# Mutating a minibinder against a bacterial pyridoxamine 5'-phosphate oxidase family protein

The target was a bacterial protein of the pyridoxamine 5'-phosphate oxidase family, or possibly one domain of it. Its site combined helical surface with neighbouring loops and offered a mix of charged, polar and aromatic side chains. All structures and binding effects described here were computed, and none were measured.

Target sequence: MARVLGDTLPKEIMQALDGRYLERKFGSAYLMVTSDADGTPRPCMLSAGEVLARDEKTLRVGLWPHSNTSRNLARGSPVLICFVAPGTVLYVKGRARPLAPVEGVDIARFEVTVTVVESDLHEGLPVVQGISFTSETGDIGPILDGWRRVLAALAAD

Starting 90-residue minibinder: DDDDEDDVREARAMLEEATEEEQEDFEAFLEENVGDDDSDEAIAEAALIFLLGVYPGQVTLNKETFLRLVREGNDEALALLRFLRRFLRR

Backbone model:
């Protein structure tokens, strides 16, 4: 049974999503769930280069403008972000609002206000690994460059 | 328990192999988040929050396992705890 921790981001998430050490954070993904207009849950995968923790109450997310997830957030869908990592299962729930676009960067920006954070870690059944990915080519430089551009856009007012 | 000791070794290795910037950041994080309470529990918690956030694919050690090994007198866990304390300027 998930346990409510409060309405602020735990330090684990603040460290993971602070926009720093992207080379070290490459290969970990986080599930974000929104709701389609008919109520159907819609997942997508986010990396540390697509989500920025602004402070303990606020995340910013950068998405492809024409994605269904962007449309859901623009419509006011609830947001769930699942942060699963070794020894950690955290559910961040919030509400999104669209932010003005940044000139020269083709992403949809959203500010998510955290409303509830839950832990769903079960005693005796520790999580040993979250969602992971790799690069087929091994050269992650272009990916990191793109992530830096997205994060800079998310940091801008 | 062999798997638990491996987790301790991995956590130590990541920090030992960290860049100057990462080690400086870790020192600052510990100083800020350990506060006046420099108990083994406070140090372990702050350290693992940093390590799991910065090295999410490489560090699997959790606080309960680490502290249990310390209480049991496990050599690797005691060595890690002593290593972590070197980052505190107290």
């Amino acid at each position: 049974m998930a346990r409510v921790l409060g309405d602020t981001l735990p330090k684990e998430i603040m460290q993971a999503l602070d926009g720093r050490y992207l080379e070290r954070k490459f290969g970990s993904a986080y599930l974000m769930v929104t709701s389609d207009a008919d109520g159907t849950p819609r997942p997508c995968m986010l990396s540390a280069g697509e989500v920025l923790a602004r402070d303990e109450k606020t995340l910013r997310v950068g998405l492809w403008p024409h994605s269904n997830t962007s449309r859901n957030l623009a419509r006011g869908s609830p947001v769930l972000i699942c942060f699963v990592a070794p020894g950690t299962v955290l559910y961040v729930k919030g509400r999104a609002r669209p932010l003005a676009p940044v000139e020269g960067v083709d992403i949809a920006r959203f500010e998510v206000t955290v409303t509830v954070v839950e832990s769903d870690l079960h005693e005796g059944l520790p999580v040993v690994q979250g969602i992971s990915f790799t690069s087929e080519t091994g050269d992650i430089g272009p990916i990191l460059d793109g992530w830096r551009r997205v994060l800079a856009a998310l940091a801008a007012d | 328990d062999d798997d638990d000791e491996d987790d301790v070794r991995e956590a130590r290795a990541m920090l030992e192999e960290a860049t100057e910037e990462e080690q400086e950041d870790f020192e600052a994080f510990l100083e800020e988040n350990v506060g006046d309470d420099d108990s083994d529990e406070a140090i372990a918690e702050a350290a693992l929050i940093f390590l799991l956030g910065v090295y999410p694919g490489q560090v699997t050690l959790n606080k309960e396992t680490f502290l249990r090994l310390v209480r049991e007198g496990n050599d690797e866990a005691l060595a890690l705890l002593r290593f972590l304390r070197r980052f505190l300027r107290r």

The binder's second helix lay against target Lys11, Gln15, Arg20, Tyr21 and Arg24. Its third helix and the following loop also reached target Glu12, Lys25, Ser28 and Pro86. Each mutant was built from, and compared with, the best design up to that point, called the working design.

## 1. I49T

Binder Ile49, in the third helix, packed against target Lys11 and Glu12. With threonine there, predicted binding was weaker, and the mutation was dropped. The model could not place the mutant reliably. Isoleucine probably covered the hydrocarbon stems of those charged side chains better than the smaller, more polar threonine.

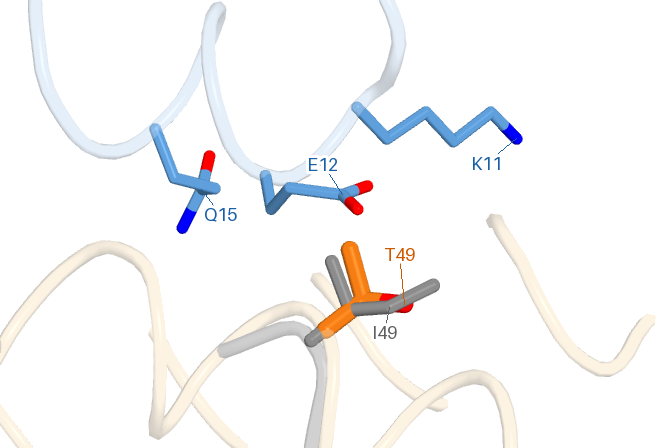
I49T near target Lys11, Glu12 and Gln15, with the old side chain gray, the new one orange and target residues blue. Here and below, any dashes link polar atoms that lie close in one sampled model; the discussion ignores those that don't recur across predictions.

## 2. E22W

In the second helix, binder Glu22 rested on target Tyr21 and formed a salt bridge with target Arg24. Tryptophan made predicted binding much weaker and was rejected. No dependable pose emerged. An indole can stack on tyrosine or arginine, but here that apparently could not make up for losing the charge pair.

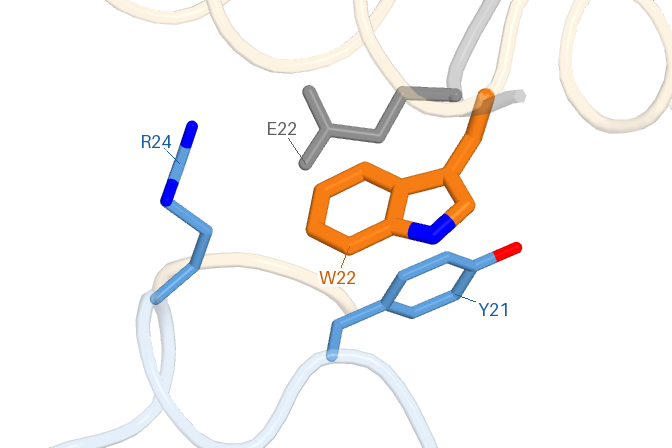
E22W with target Tyr21 and Arg24.

## 3. E31K/L52I

Binder Glu31, in the second helix, had no consistent target contact, while Leu52, in the third, lay on target Pro86. Predicted binding was stronger, and this mutant became the working design.

Lys31 stayed out of the interface, and Ile52 packed against target Phe83. The backbone of binder Gly57 gained a hydrogen bond to target Ser28, while binder Thr60 left target Pro86. The branched isoleucine may have reseated the nearby loop, but the charge reversal could also have contributed.

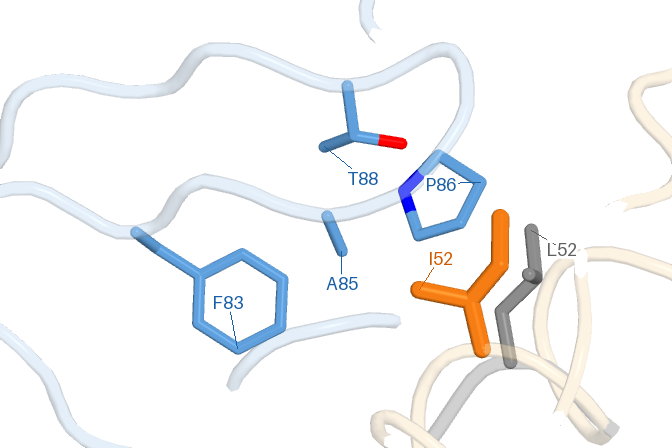
L52I with target Phe83, Ala85, Pro86 and Thr88.

## 4. F29N/G53Q

Binder Phe29, in the second helix, packed on target Gln15. Gly53, in the third, grazed target Glu12, Gln15, Ala16 and Lys25. The pair gave far weaker predicted binding and was discarded. The binder's placement became uncertain. Losing the ring, crowding the space over the glycine, or both could have been responsible.

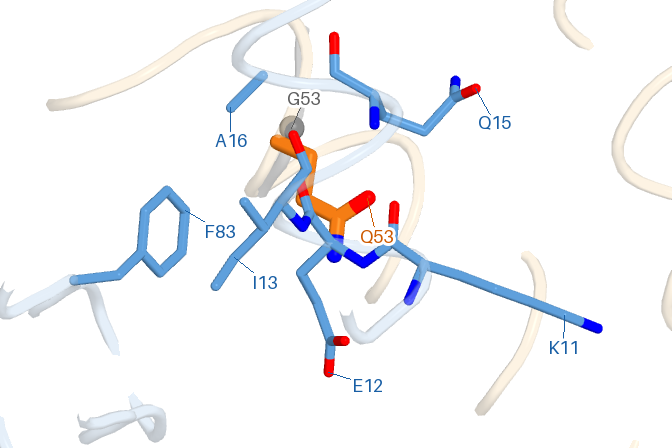
G53Q laid onto the earlier design's pose, with target Lys11, Glu12, Ile13, Gln15, Ala16 and Phe83.

## 5. D25K/I49Q/P56F

Binder Asp25, in the second helix, made a salt bridge to target Arg20 and a hydrogen bond to target Tyr21. Binder Ile49 covered target Lys11 and Glu12, and the loop residue Pro56 sat against target Lys25 and Ser28.

Predicted binding became much weaker, so none of these mutations was kept. No convincing complex was found. Lysine would have faced a like charge, glutamine made a hydrophobic contact polar, and phenylalanine traded a rigid turn for bulk, but their effects could not be separated.

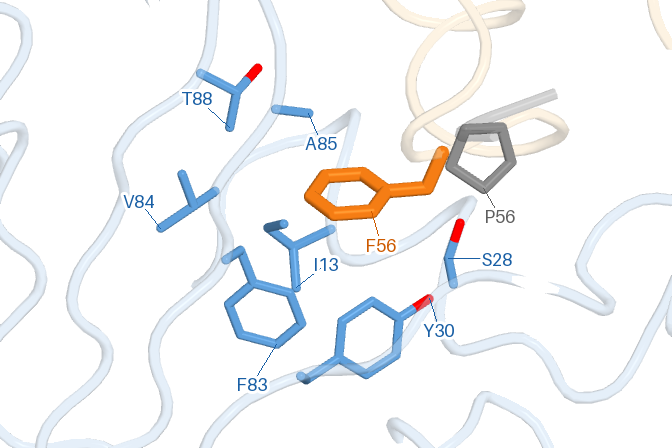
P56F with target Ile13, Ser28, Tyr30, Phe83, Val84, Ala85 and Thr88.

## 6. G53D

This mutant changed only binder Gly53, which lightly brushed target Glu12, Gln15, Ala16 and Lys25. The result was far weaker predicted binding, and glycine stayed. The model settled on no clear pose. Together with mutant 4, this suggested that the helix passed too close to the target to fit a sizeable side chain. Aspartate may also have repelled target Glu12.

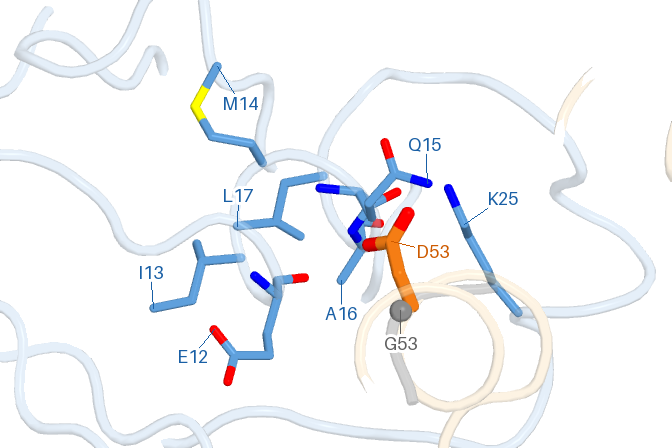
G53D laid onto the earlier design's pose, with target Glu12, Ile13, Met14, Gln15, Ala16, Leu17 and Lys25.

## 7. E22Q

Binder Glu22 packed on target Tyr21 and Arg24 and paired with the arginine's charge. Predicted binding was much weaker with glutamine, which was not retained. The docking was again unreliable. Glutamine keeps nearly the same shape without the charge, so this pointed to the salt bridge as the important feature.

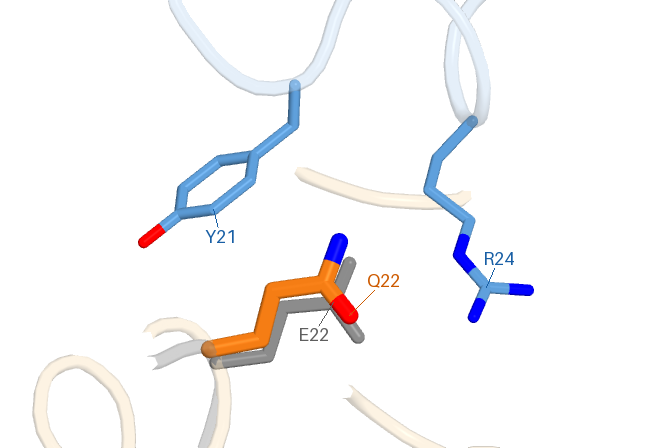
E22Q with target Tyr21 and Arg24.

## 8. E22Y/D25K/I52L

Binder Glu22 and Asp25 paired with target Arg24 and Arg20, respectively, and both touched target Tyr21. Binder Ile52 lay against target Phe83. Together the mutations left predicted binding far weaker, and the working design stood. No trustworthy pose remained. Leu52 had been tolerated in the starting design, making the loss of both acids the likelier cause.

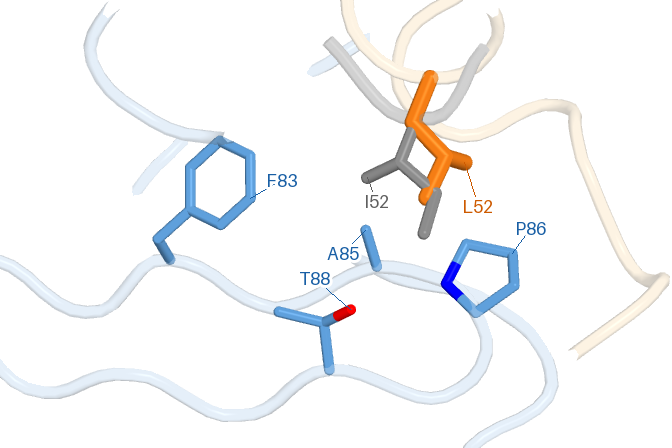
I52L laid onto the earlier design's pose, with target Phe83, Ala85, Pro86 and Thr88.

## 9. I49E/I52F

These third-helix isoleucines packed on the target, Ile49 against Lys11 and Glu12 and Ile52 against Phe83. Much weaker predicted binding ruled the mutant out. Its position on the target was unresolved. Glutamate might have paired with target Lys11 but would also have approached Glu12, and phenylalanine may have been too bulky.

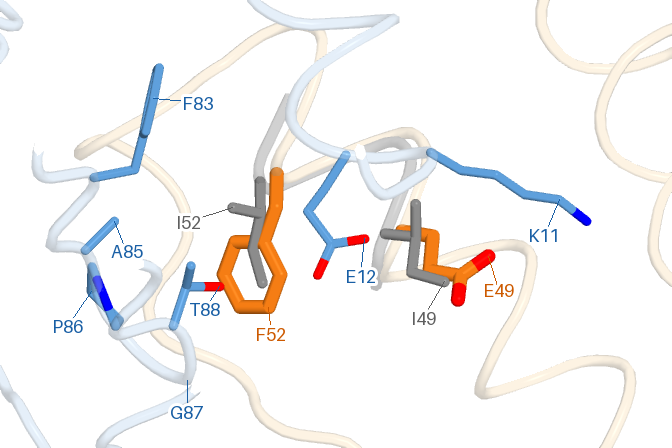
I52F and I49E with target Lys11, Glu12, Phe83, Ala85, Pro86, Gly87 and Thr88.

## 10. E22D/Q58F

Binder Glu22 leaned on target Tyr21 and formed its salt bridge with target Arg24, which the binder's loop residue Gln58 only skimmed. Predicted binding came out far weaker, and both mutations were abandoned. The model offered no firm arrangement. Aspartate kept the charge but may have been too short, although the new phenylalanine could equally have been at fault.

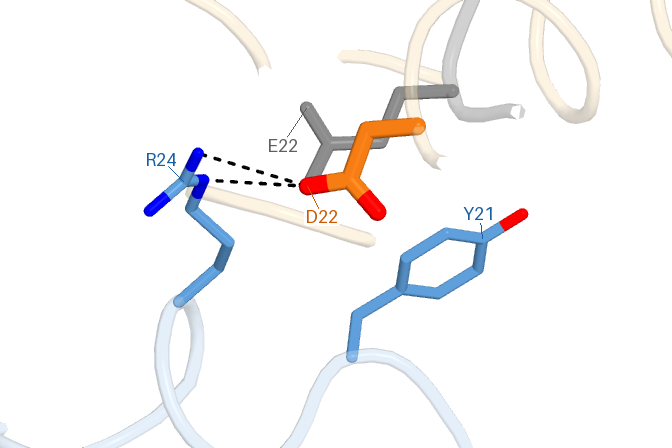
E22D with target Tyr21 and Arg24.

## 11. F29L

The ring of binder Phe29 lay against target Gln15. Leucine gave weaker predicted binding and was set aside. It hardly reached Gln15, and binder Asn33 stopped packing on target Lys11, although binder Val54 gained contact with target Arg24. A flat ring probably covered the glutamine better than a shorter, branched chain.

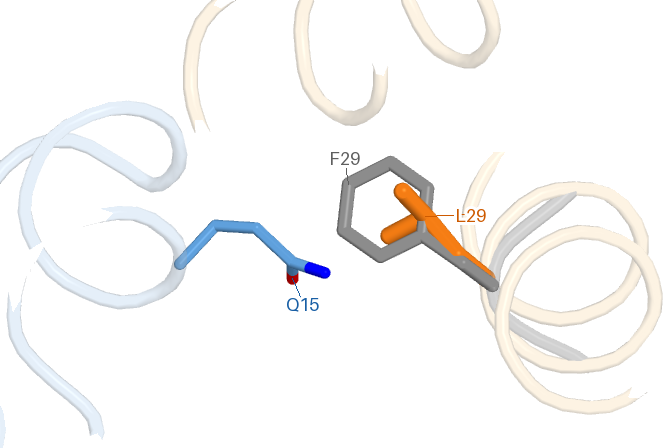
F29L with target Gln15.

## 12. G57Q

Binder Gly57, in the loop after the third helix, hydrogen-bonded to target Ser28 through its backbone. Glutamine made predicted binding stronger and was carried forward.

Gln57 packed on target Gly27 and hydrogen-bonded to its backbone, as well as to target Ser28 and Ser132. Its amide, both a donor and an acceptor, seemed well suited to this polar pocket. The gain came even though binder Glu21 lost its packing on target Tyr21 and binder Ile52 left target Phe83.

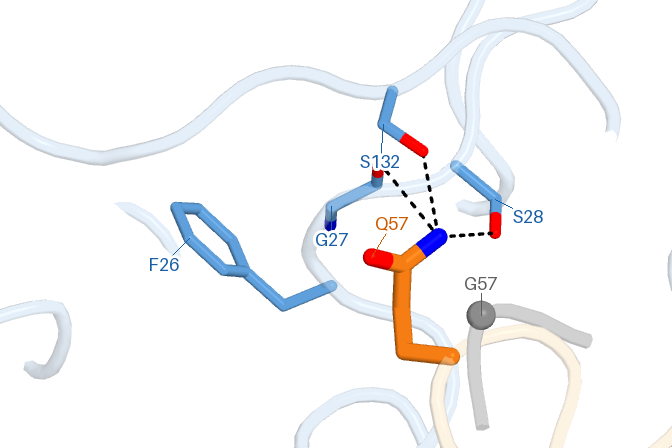
G57Q with target Phe26, Gly27, Ser28 and Ser132.

## 13. K63R

Binder Lys63, in the fourth helix, made no lasting contact with the target. Predicted binding was essentially unchanged with arginine, so lysine remained. Arg63 did form a salt bridge with target Glu12, but an exposed charge pair may gain little over the same groups in water.

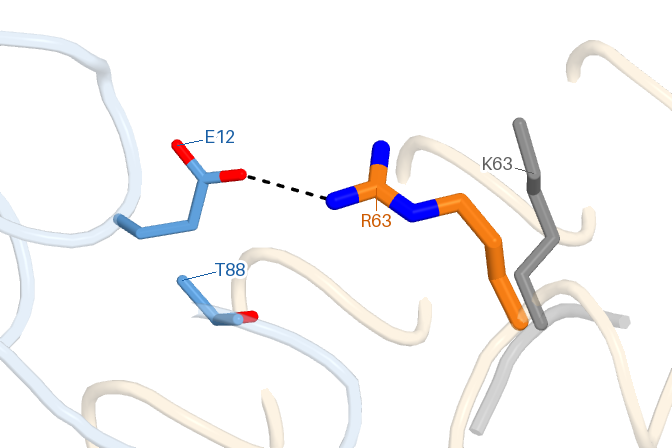
K63R with target Glu12 and Thr88.

## 14. E22R/F29M/F50L

Binder Glu22 engaged target Tyr21 and Arg24, while Phe29 and the third helix's Phe50 both packed on target Gln15. This combination made predicted binding far weaker and was not adopted.

The binder shifted. Arg22 made a backbone hydrogen bond with target Tyr21, and binder Glu17 took over the salt bridge to target Arg24. Met29 touched target Gln15, Arg20 and Tyr21, while Leu50 scarcely met Gln15. Binder Glu21, Asp25 and Asn33 lost polar bonds to target Arg20, Tyr21 and Lys11, respectively. Repulsion between binder Arg22 and target Arg24 plausibly drove the move, though losing both rings may have contributed.

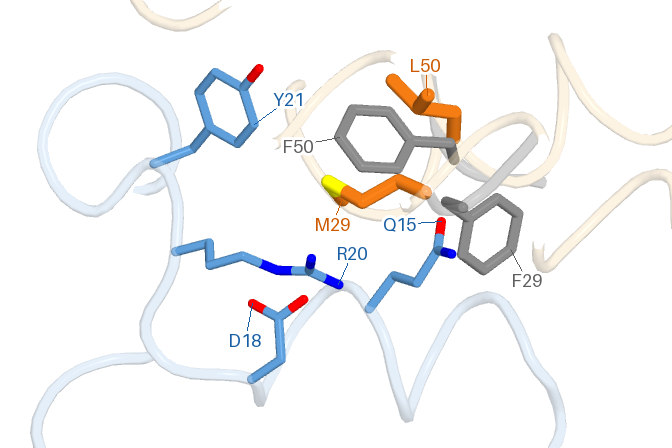
F29M and F50L, with the old binder laid onto the new pose, near target Gln15, Asp18, Arg20 and Tyr21.

## 15. D7R/F29Y/F50K

Binder Asp7, in the first helix, had no steady partner on the target, and Phe29 and Phe50 both lay against target Gln15. Predicted binding was stronger, and all three mutations entered the working design.

Tyr29 kept a ring on target Gln15, and Lys50 both packed against that glutamine and hydrogen-bonded to it, despite sitting near the like-charged target Arg20. Arg7 just grazed target Val128. Binder Asp25 gained packing on target Tyr21, and binder Asn62 on target Gly87. Binder Glu21 lost its salt bridge to target Arg20, and binder Asn33 its packing on target Lys11. A better polar fit around Gln15 was a plausible explanation, but no mutation was tested alone.

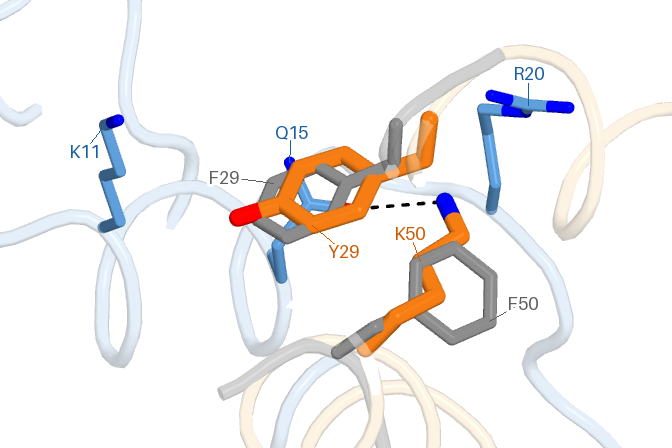
F50K and F29Y with target Lys11, Gln15 and Arg20.

## What the predictions favored

The best design carried D7R/F29Y/E31K/F50K/L52I/G57Q. It had a confidently modelled interface and far stronger predicted binding than the start.

Final sequence: DDDDEDRVREARAMLEEATEEEQEDFEAYLKENVGDDDSDEAIAEAALIKLIGVYPQQVTLNKETFLRLVREGNDEALALLRFLRRFLRR

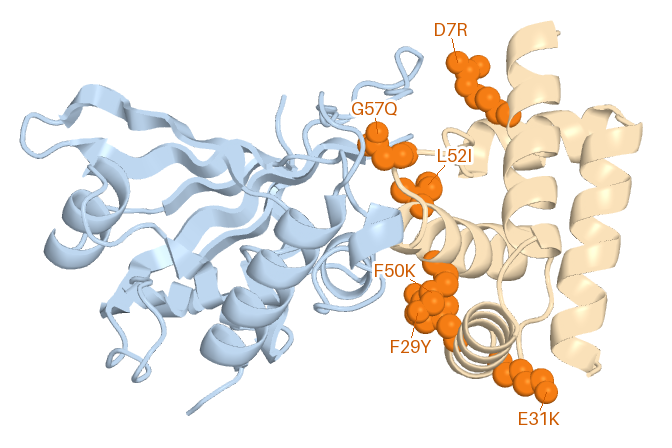
The final complex, with the target pale blue, the binder pale orange and side chains that differ from the start as orange spheres.

The predictions favored acids facing the target's arginines: binder Glu22 for Arg24 and Asp25 for Arg20, both also resting on target Tyr21. The evidence was firmest for Glu22, since Asp25 was only changed in combinations. They also favored an aromatic ring at binder position 29 over target Gln15, hydrophobic Ile49 against target Lys11 and Glu12, and glycine at 53. Glutamine at 57, reaching target Gly27, Ser28 and Ser132, was the only gain traced to a single mutation. Lys50 and Ile52 belonged to successful combinations.

The changes to avoid were neutralizing or reversing the acids, making position 49 polar, shrinking the ring at 29 and filling the space at 53. An extra salt bridge at the edge of the site brought no predicted benefit.